# Changing a minibinder against a DUF2493 domain-containing protein

The target, a DUF2493 domain-containing protein: MSTTNVLSSVHQKSHQKDRKGMTMRVAIIGSRKYENRRRIQEFIHKLRERWGDELEIVSGGQKDGADGYAKKYALEFDLNYSEFPPSHYPYNQHCVLESFNYGKPYAVWHYHSRNKNLIEYSDVVVAFIPKGITSKGTNSALKEAKKNEKKYVIIN

The starting 65-residue minibinder: MSDLELDIVVRALEGGAPVTIRITGADGDPPSITVEFDDPDDPESRRATDVLLDALDEYRRRRRQ

The predicted pose of the binder on its target:
Amino acid sequence: MSTTNVLSSVHQKSHQKDRKGMTMRVAIIGSRKYENRRRIQEFIHKLRERWGDELEIVSGGQKDGADGYAKKYALEFDLNYSEFPPSHYPYNQHCVLESFNYGKPYAVWHYHSRNKNLIEYSDVVVAFIPKGITSKGTNSALKEAKKNEKKYVIIN
Amino acid sequence: MSDLELDIVVRALEGGAPVTIRITGADGDPPSITVEFDDPDDPESRRATDVLLDALDEYRRRRRQ
């Protein structure tokens, strides 16, 4: 009896994936200018009250705005959390800085690639955009959501 | 309009939540409806948030079937 064969067979079958797939992945995105911390805190808190361990918060990895608050409260409430920052692949896949120090700036397609991955991973998208503000980055992510038939809602 | 957005509108109307409905993308992009809560800091905003959460609950339940 080989332990390696048993281990490989169990991993390939993944028969427990149905229970793990019951997690609801909520992408919380929005404007970097979104300042209503309390609204995002309350929203995430109430989601946790309703769904418990079956909730996962997903963000785009921005430090400020809706993404930043989503990360802050997901971690503060000890929730499942994943983030999708842009990657500089193939140039600098480890660079996540606000500015480039390695000679190559972020290209528009790096952000589109991140949005595609984030949208495909998530089950539903909730976008926080201040009233009267145009957020080109958030709108671009929502166009990706619509293209992939991912449900989304925009709130202020 | 997605099923989620429709559920939010229906629940807001039935519950009397203070919402503004704005249609976006009708002329140039695929249409969608944005649900705006009038005053996020208002005490009634908690009821409005619960409307959204109730709609998300329903969407989650439907996806599991």
């Amino acid at each position: 009896m080989s332990t390696t064969n048993v281990l490989s067979s169990v991993h390939q079958k993944s028969h427990q994936k149905d229970r793990k797939g019951m997690t609801m992945r909520v992408a919380i995105i929005g404007s970097r200018k979104y300042e209503n911390r309390r609204r995002i805190q309350e929203f995430i808190h109430k989601l946790r009250e309703r769904w418990g361990d079956e909730l996962e918060i997903v963000s785009g990895g921005q430090k400020d705005g809706a993404d930043g608050y989503a990360k802050k409260y997901a971690l503060e409430f000890d929730l499942n959390y994943s983030e999708f920052p842009p990657s500089h692949y193939p140039y600098n896949q480890h660079c996540v800085l606000e500015s480039f120090n390695y000679g190559k700036p972020y290209a528009v397609w790096h952000y589109h690639s991140r949005n595609k991955n984030l949208i495909e991973y998530s089950d539903v998208v909730v976008a926080f955009i201040p009233k009267g503000i145009t957020s080109k980055g958030t709108n671009s992510a929502l166009k990706e959501a619509k293209k992939n038939e991912k449900k989304y809602v925009i709130i202020n | 309009m997605s099923d989620l957005e429709l559920d939010i509108v229906v629940r807001a109307l039935e519950g009397g939540a203070p919402v503004t409905i704005r249609i976006t993308g009708a002329d140039g992009d695929p249409p969608s409806i944005t649900v705006e809560f009038d005053d996020p800091d208002d005490p009634e905003s908690r009821r409005a948030t619960d409307v959204l959460l109730d709609a998300l609950d329903e969407y989650r339940r439907r996806r599991r079937q």

The binder's second helix lay along the target helix carrying Arg39, Phe43 and Arg50, reaching toward target Met24 and Val124. Its second strand ran beside the target's C-terminal strand, Tyr152 to Ile155. All structures and outcomes here were computed, with no affinity measurements behind them.

Each step changed binder residues in the incumbent, the best design so far, and was compared with it.

## 1. Ser32→Arg, Thr49→Ser, Leu56→Met and Arg60→Gln

Predicted affinity fell sharply with these changes. Thr49 had hydrogen-bonded to target Arg39, Leu56 had met target Phe43, Trp51 and Val124, and Arg60 had paired with target Glu54. The variant could not be placed reliably, and no single change could be blamed.

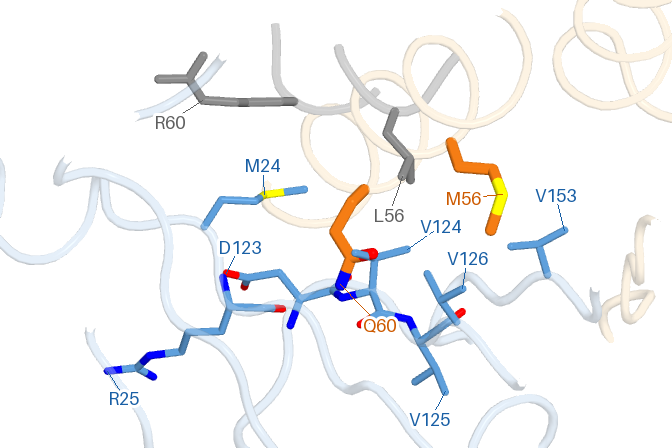
Leu56→Met and Arg60→Gln overlaid on the earlier pose near target Met24 and Val124, with old side chains gray, new ones orange and target residues blue. Throughout, dashed lines are the polar contacts of just the one model drawn; the description keeps to bonds found in a majority of the models.

## 2. Thr49→Tyr

Tyrosine was expected to reduce affinity. Threonine's hydrogen bond to target Arg39 gave way to one with that residue's backbone, plus packing against target Glu42, Phe43, Lys46 and Ile155. Binder Asp57 lost its salt bridge to target Arg50, so accommodating the ring may have disturbed the helix.

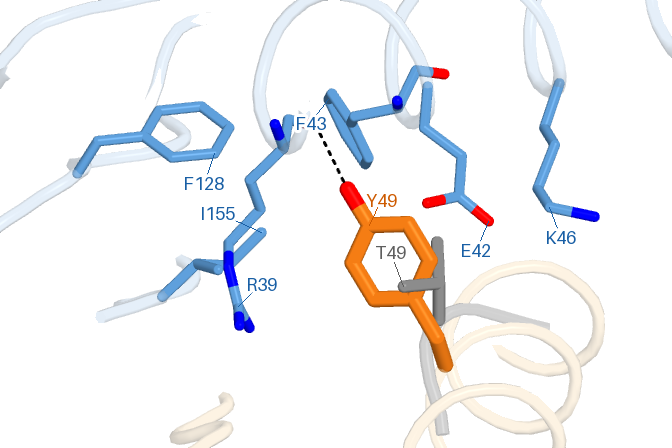
Thr49→Tyr beside target Arg39, Glu42, Phe43 and Lys46.

## 3. Leu4→Val, Arg60→Asn, Arg63→Lys and Arg64→Leu

This combination brought a large fall in predicted affinity, and no dependable pose emerged. The arginines had formed salt bridges with target Glu54 and Asp123, while Leu4 had only grazed the target. Their separate contributions remained unknown.

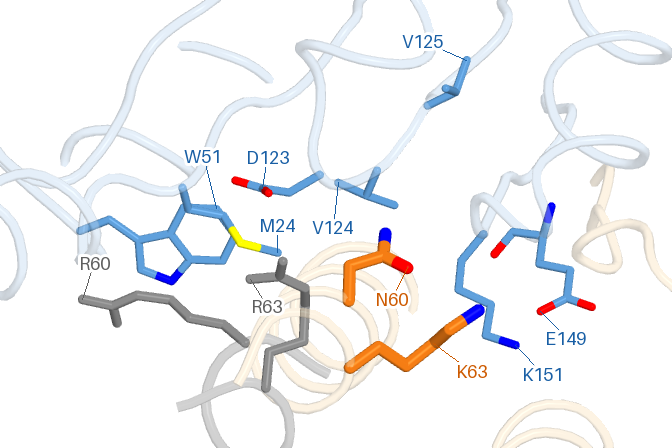
Arg63→Lys and Arg60→Asn overlaid on the earlier pose near target Trp51 and Asp123.

## 4. Val35→Ile

Predicted affinity rose, and this variant became the incumbent. Valine had brushed target Ile154 and Ile155, whereas isoleucine made a backbone-to-backbone hydrogen bond with Ile154. Both residues suit strands, so the extra carbon probably acted indirectly, helping the two strands settle together.

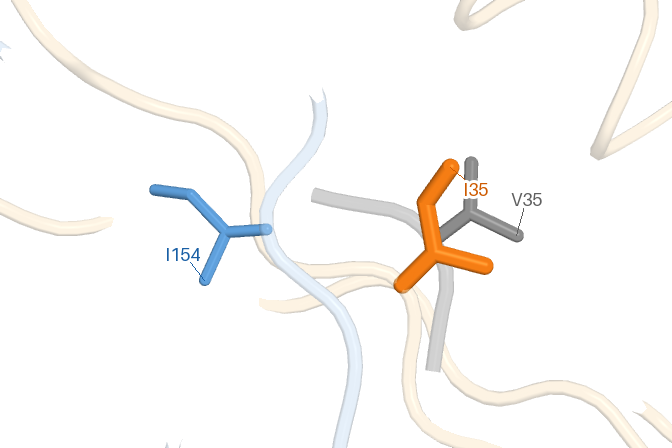
Val35→Ile beside target Ile154.

## 5. Glu5→Phe

Phenylalanine here was expected to reduce affinity greatly. Glutamate, in the first helix, had lightly touched target Tyr152 and Val153. The ring found no stable partner and the binder adopted a different pose, for reasons the contacts left unclear.

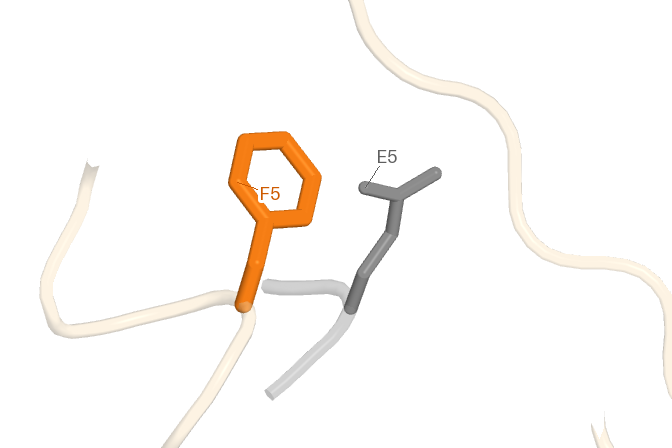
Glu5→Phe, with the old binder overlaid on the new pose and no target residue close enough to draw.

## 6. Asp54→Ser

Predicted affinity fell with serine. Aspartate had formed a salt bridge with target Arg50, which the short, neutral replacement scarcely reached. Losing that charge pair was the likely cost.

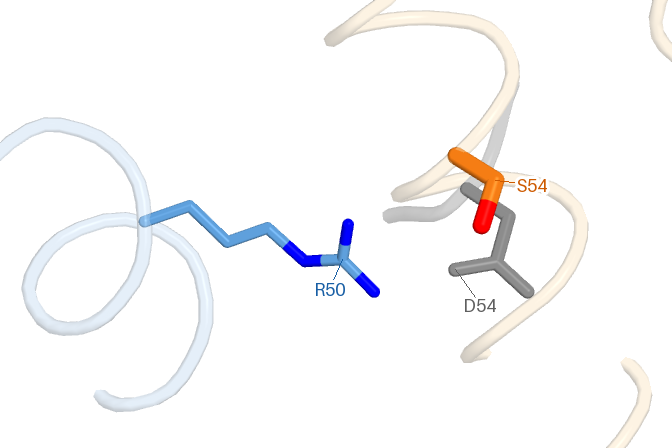
Asp54→Ser beside target Arg50.

## 7. Ser32→Phe

This change raised predicted affinity greatly and joined Ile35 in the incumbent. Serine had only skimmed target Tyr152 and Ile154. Phenylalanine packed against both, and against target Asn139, Leu142, Lys143 and Lys146. It apparently filled a hollow between the target's helix and strand, lined by hydrophobic side chains and the nonpolar stems of the lysines.

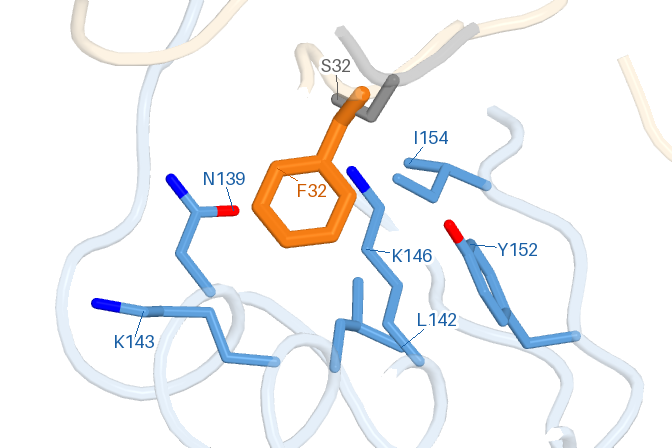
Ser32→Phe among target Leu142, Lys143, Lys146, Tyr152 and Ile154.

## 8. Leu4→Phe

A steep drop in predicted affinity followed. The ring packed against target Val124, Lys151 and Tyr152, which leucine had just grazed, but binder Thr49 lost its packing against target Glu42 and Phe43. Bulk at this edge may have shifted the second helix, although other contacts were gained.

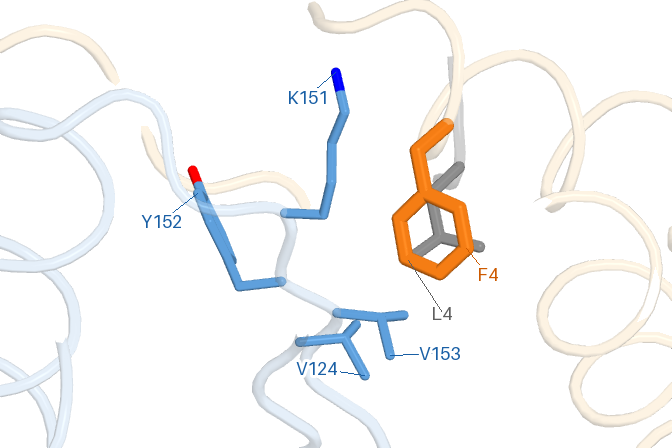
Leu4→Phe near target Val124, Lys151 and Tyr152.

## 9. Arg60→Trp

Tryptophan was expected to reduce affinity substantially. It kept arginine's contact with target Met24 and added Thr23 and Asp123, but gave up target Trp51 and the Glu54 salt bridge. Binder Leu56 also lost target Phe43, suggesting that the rigid ring fitted poorly.

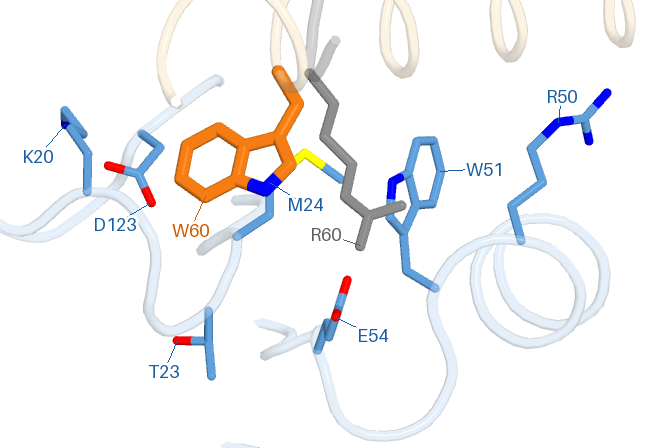
Arg60→Trp near target Thr23, Met24, Trp51, Glu54 and Asp123.

## 10. Glu5→Lys

Reversing this charge lowered predicted affinity sharply. Like phenylalanine, lysine made no lasting target contact, and binder Asp29 lost its salt bridge to target Lys143. Both replacements removed a negative charge facing a basic target, a possible explanation that direct contacts did not establish.

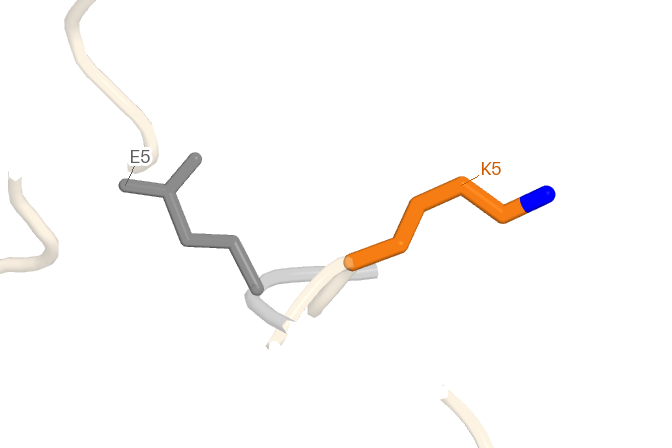
Glu5→Lys, with the old binder overlaid on the new pose and no target residue close enough to draw.

## 11. Thr49→Leu

Predicted affinity fell. Leucine preserved the packing against target Glu42 and Phe43 but lacked the hydroxyl to hydrogen-bond with target Arg39. Taken with tyrosine, this suggested that a small polar side chain suited this partly charged surface.

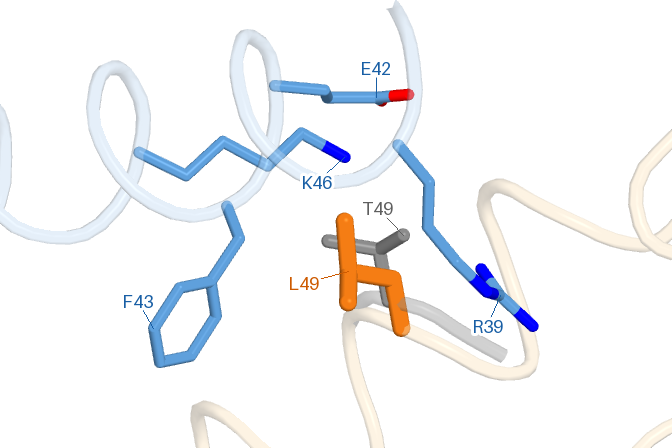
Thr49→Leu beside target Arg39, Glu42 and Phe43.

## 12. Leu53→Asn

Asparagine caused a large fall in predicted affinity and left the pose unresolved. Leucine had nestled among target Phe43, Lys46, Leu47 and Arg50. A polar amide presumably could not replace that hydrophobic anchor in the middle of the helix.

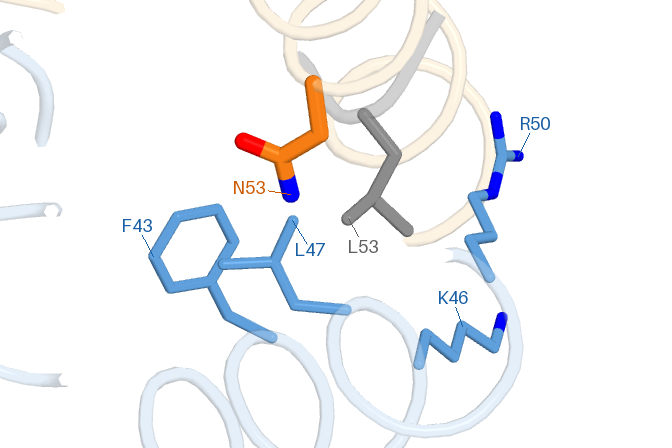
Leu53→Asn overlaid on the earlier pose among target Phe43, Lys46, Leu47 and Arg50.

## 13. Phe32→Leu, Ala48→Val, Leu52→His and Asp57→Trp

Together these were expected to reduce affinity severely, and no trustworthy complex was obtained. They removed the Phe32 ring, the leucine against target Phe43 and Ile155, and the aspartate bonded to target Arg50 and Trp51. Any of these losses could have mattered.

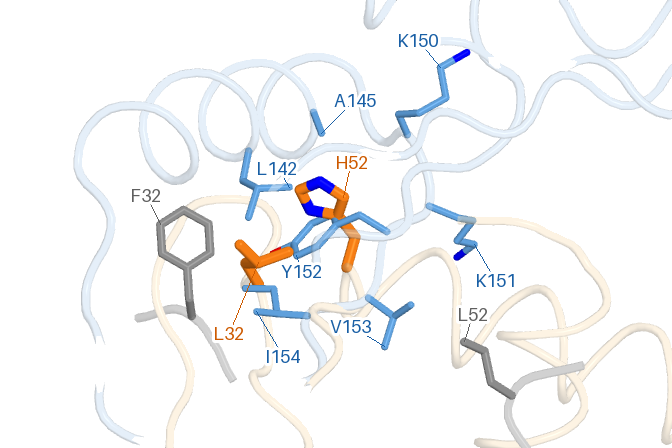
Phe32→Leu and Leu52→His overlaid on the earlier pose near target Leu142, Tyr152 and Ile154.

## 14. Glu36→Asp

Shortening this acid lowered predicted affinity. Glutamate had rested against target Lys131, whereas aspartate met target Asn156, and binder Thr49 lost its hydrogen bond to target Arg39. With charge unchanged, reach seemed to matter.

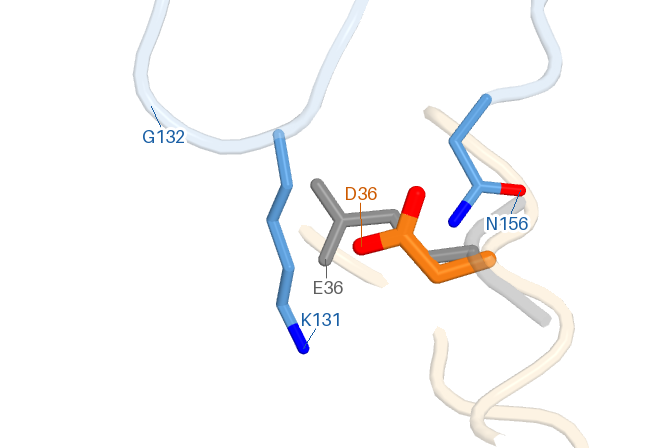
Glu36→Asp near target Lys131 and Asn156.

## 15. Pro40→Gln, Leu52→Ile, Leu56→Ile and Arg60→Leu

This set was expected to enhance affinity, and all of it passed into the incumbent. Leu60 gave up the salt bridge to target Glu54 but added Val124 to its contacts with target Met24 and Trp51. Ile52 kept target Phe43 and Ile155, Ile56 retained only Phe43, and Gln40 lost proline's contact with target Arg39. Thr49's hydrogen bond also disappeared, so it was not indispensable. This step alone could not assign credit.

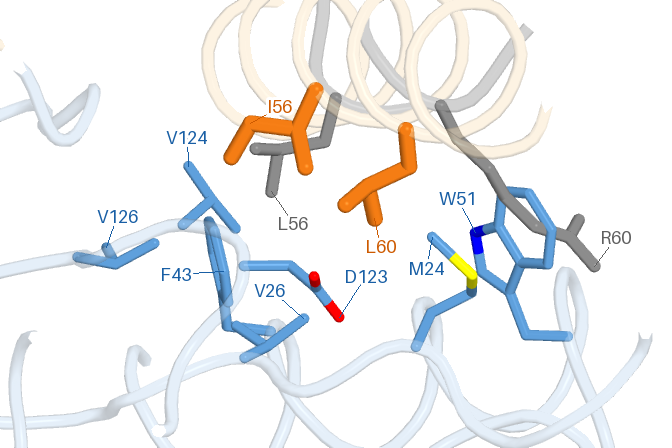
Arg60→Leu and Leu56→Ile near target Met24, Phe43, Trp51 and Val124.

## 16. Leu60→Arg

Restoring arginine made predicted affinity fall steeply. The salt bridge to target Glu54 returned, but packing against target Val124 was lost. This isolated leucine's value in the new background: the hydrophobic patch apparently favored a compact aliphatic side chain over a charge pair.

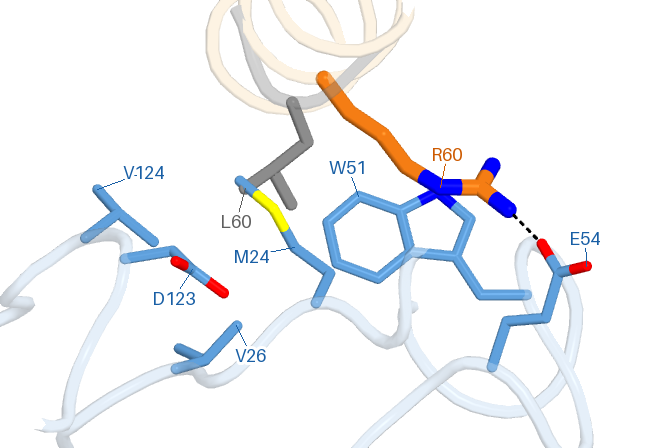
Leu60→Arg near target Met24, Trp51, Glu54 and Val124.

## What this target wants

The best design came from step 15, with a confidently modelled interface and predicted affinity far above the start. It carried Ser32→Phe, Val35→Ile, Pro40→Gln, Leu52→Ile, Leu56→Ile and Arg60→Leu.

Its sequence: MSDLELDIVVRALEGGAPVTIRITGADGDPPFITIEFDDQDDPESRRATDVILDAIDEYLRRRRQ

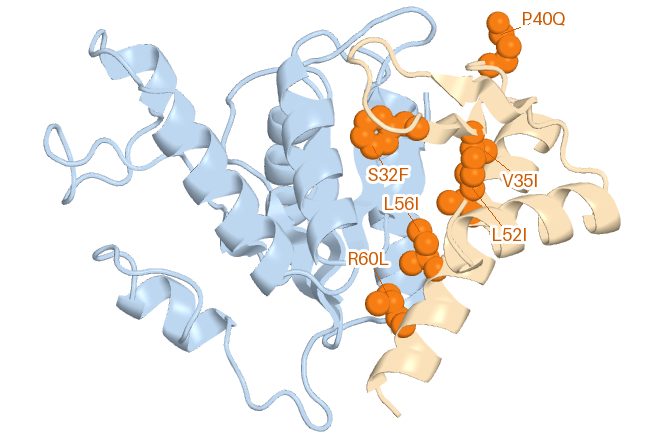
The whole final complex, with the target pale blue, the binder pale orange and side chains differing from the start as orange spheres.

The predictions favored a binder strand paired with the target's C-terminal strand, with Ile35 backbone-bonded to target Ile154 and Asn156, and aromatic Phe32 between target Leu142 and Tyr152. On the binder's second helix, they favored Leu53 against target Phe43 and Leu47, and Leu60 against target Met24, Trp51 and Val124. Aliphatic residues at binder positions 52 and 56 also covered target Phe43, though neither was tested alone.

Around this core, the models preferred binder Asp54 facing target Arg50, a small polar Thr49, and glutamates at 5 and 36. They disfavored large rings at binder positions 4, 5, 49 and 60, a polar amide at 53, and positive charge at 5 or 60.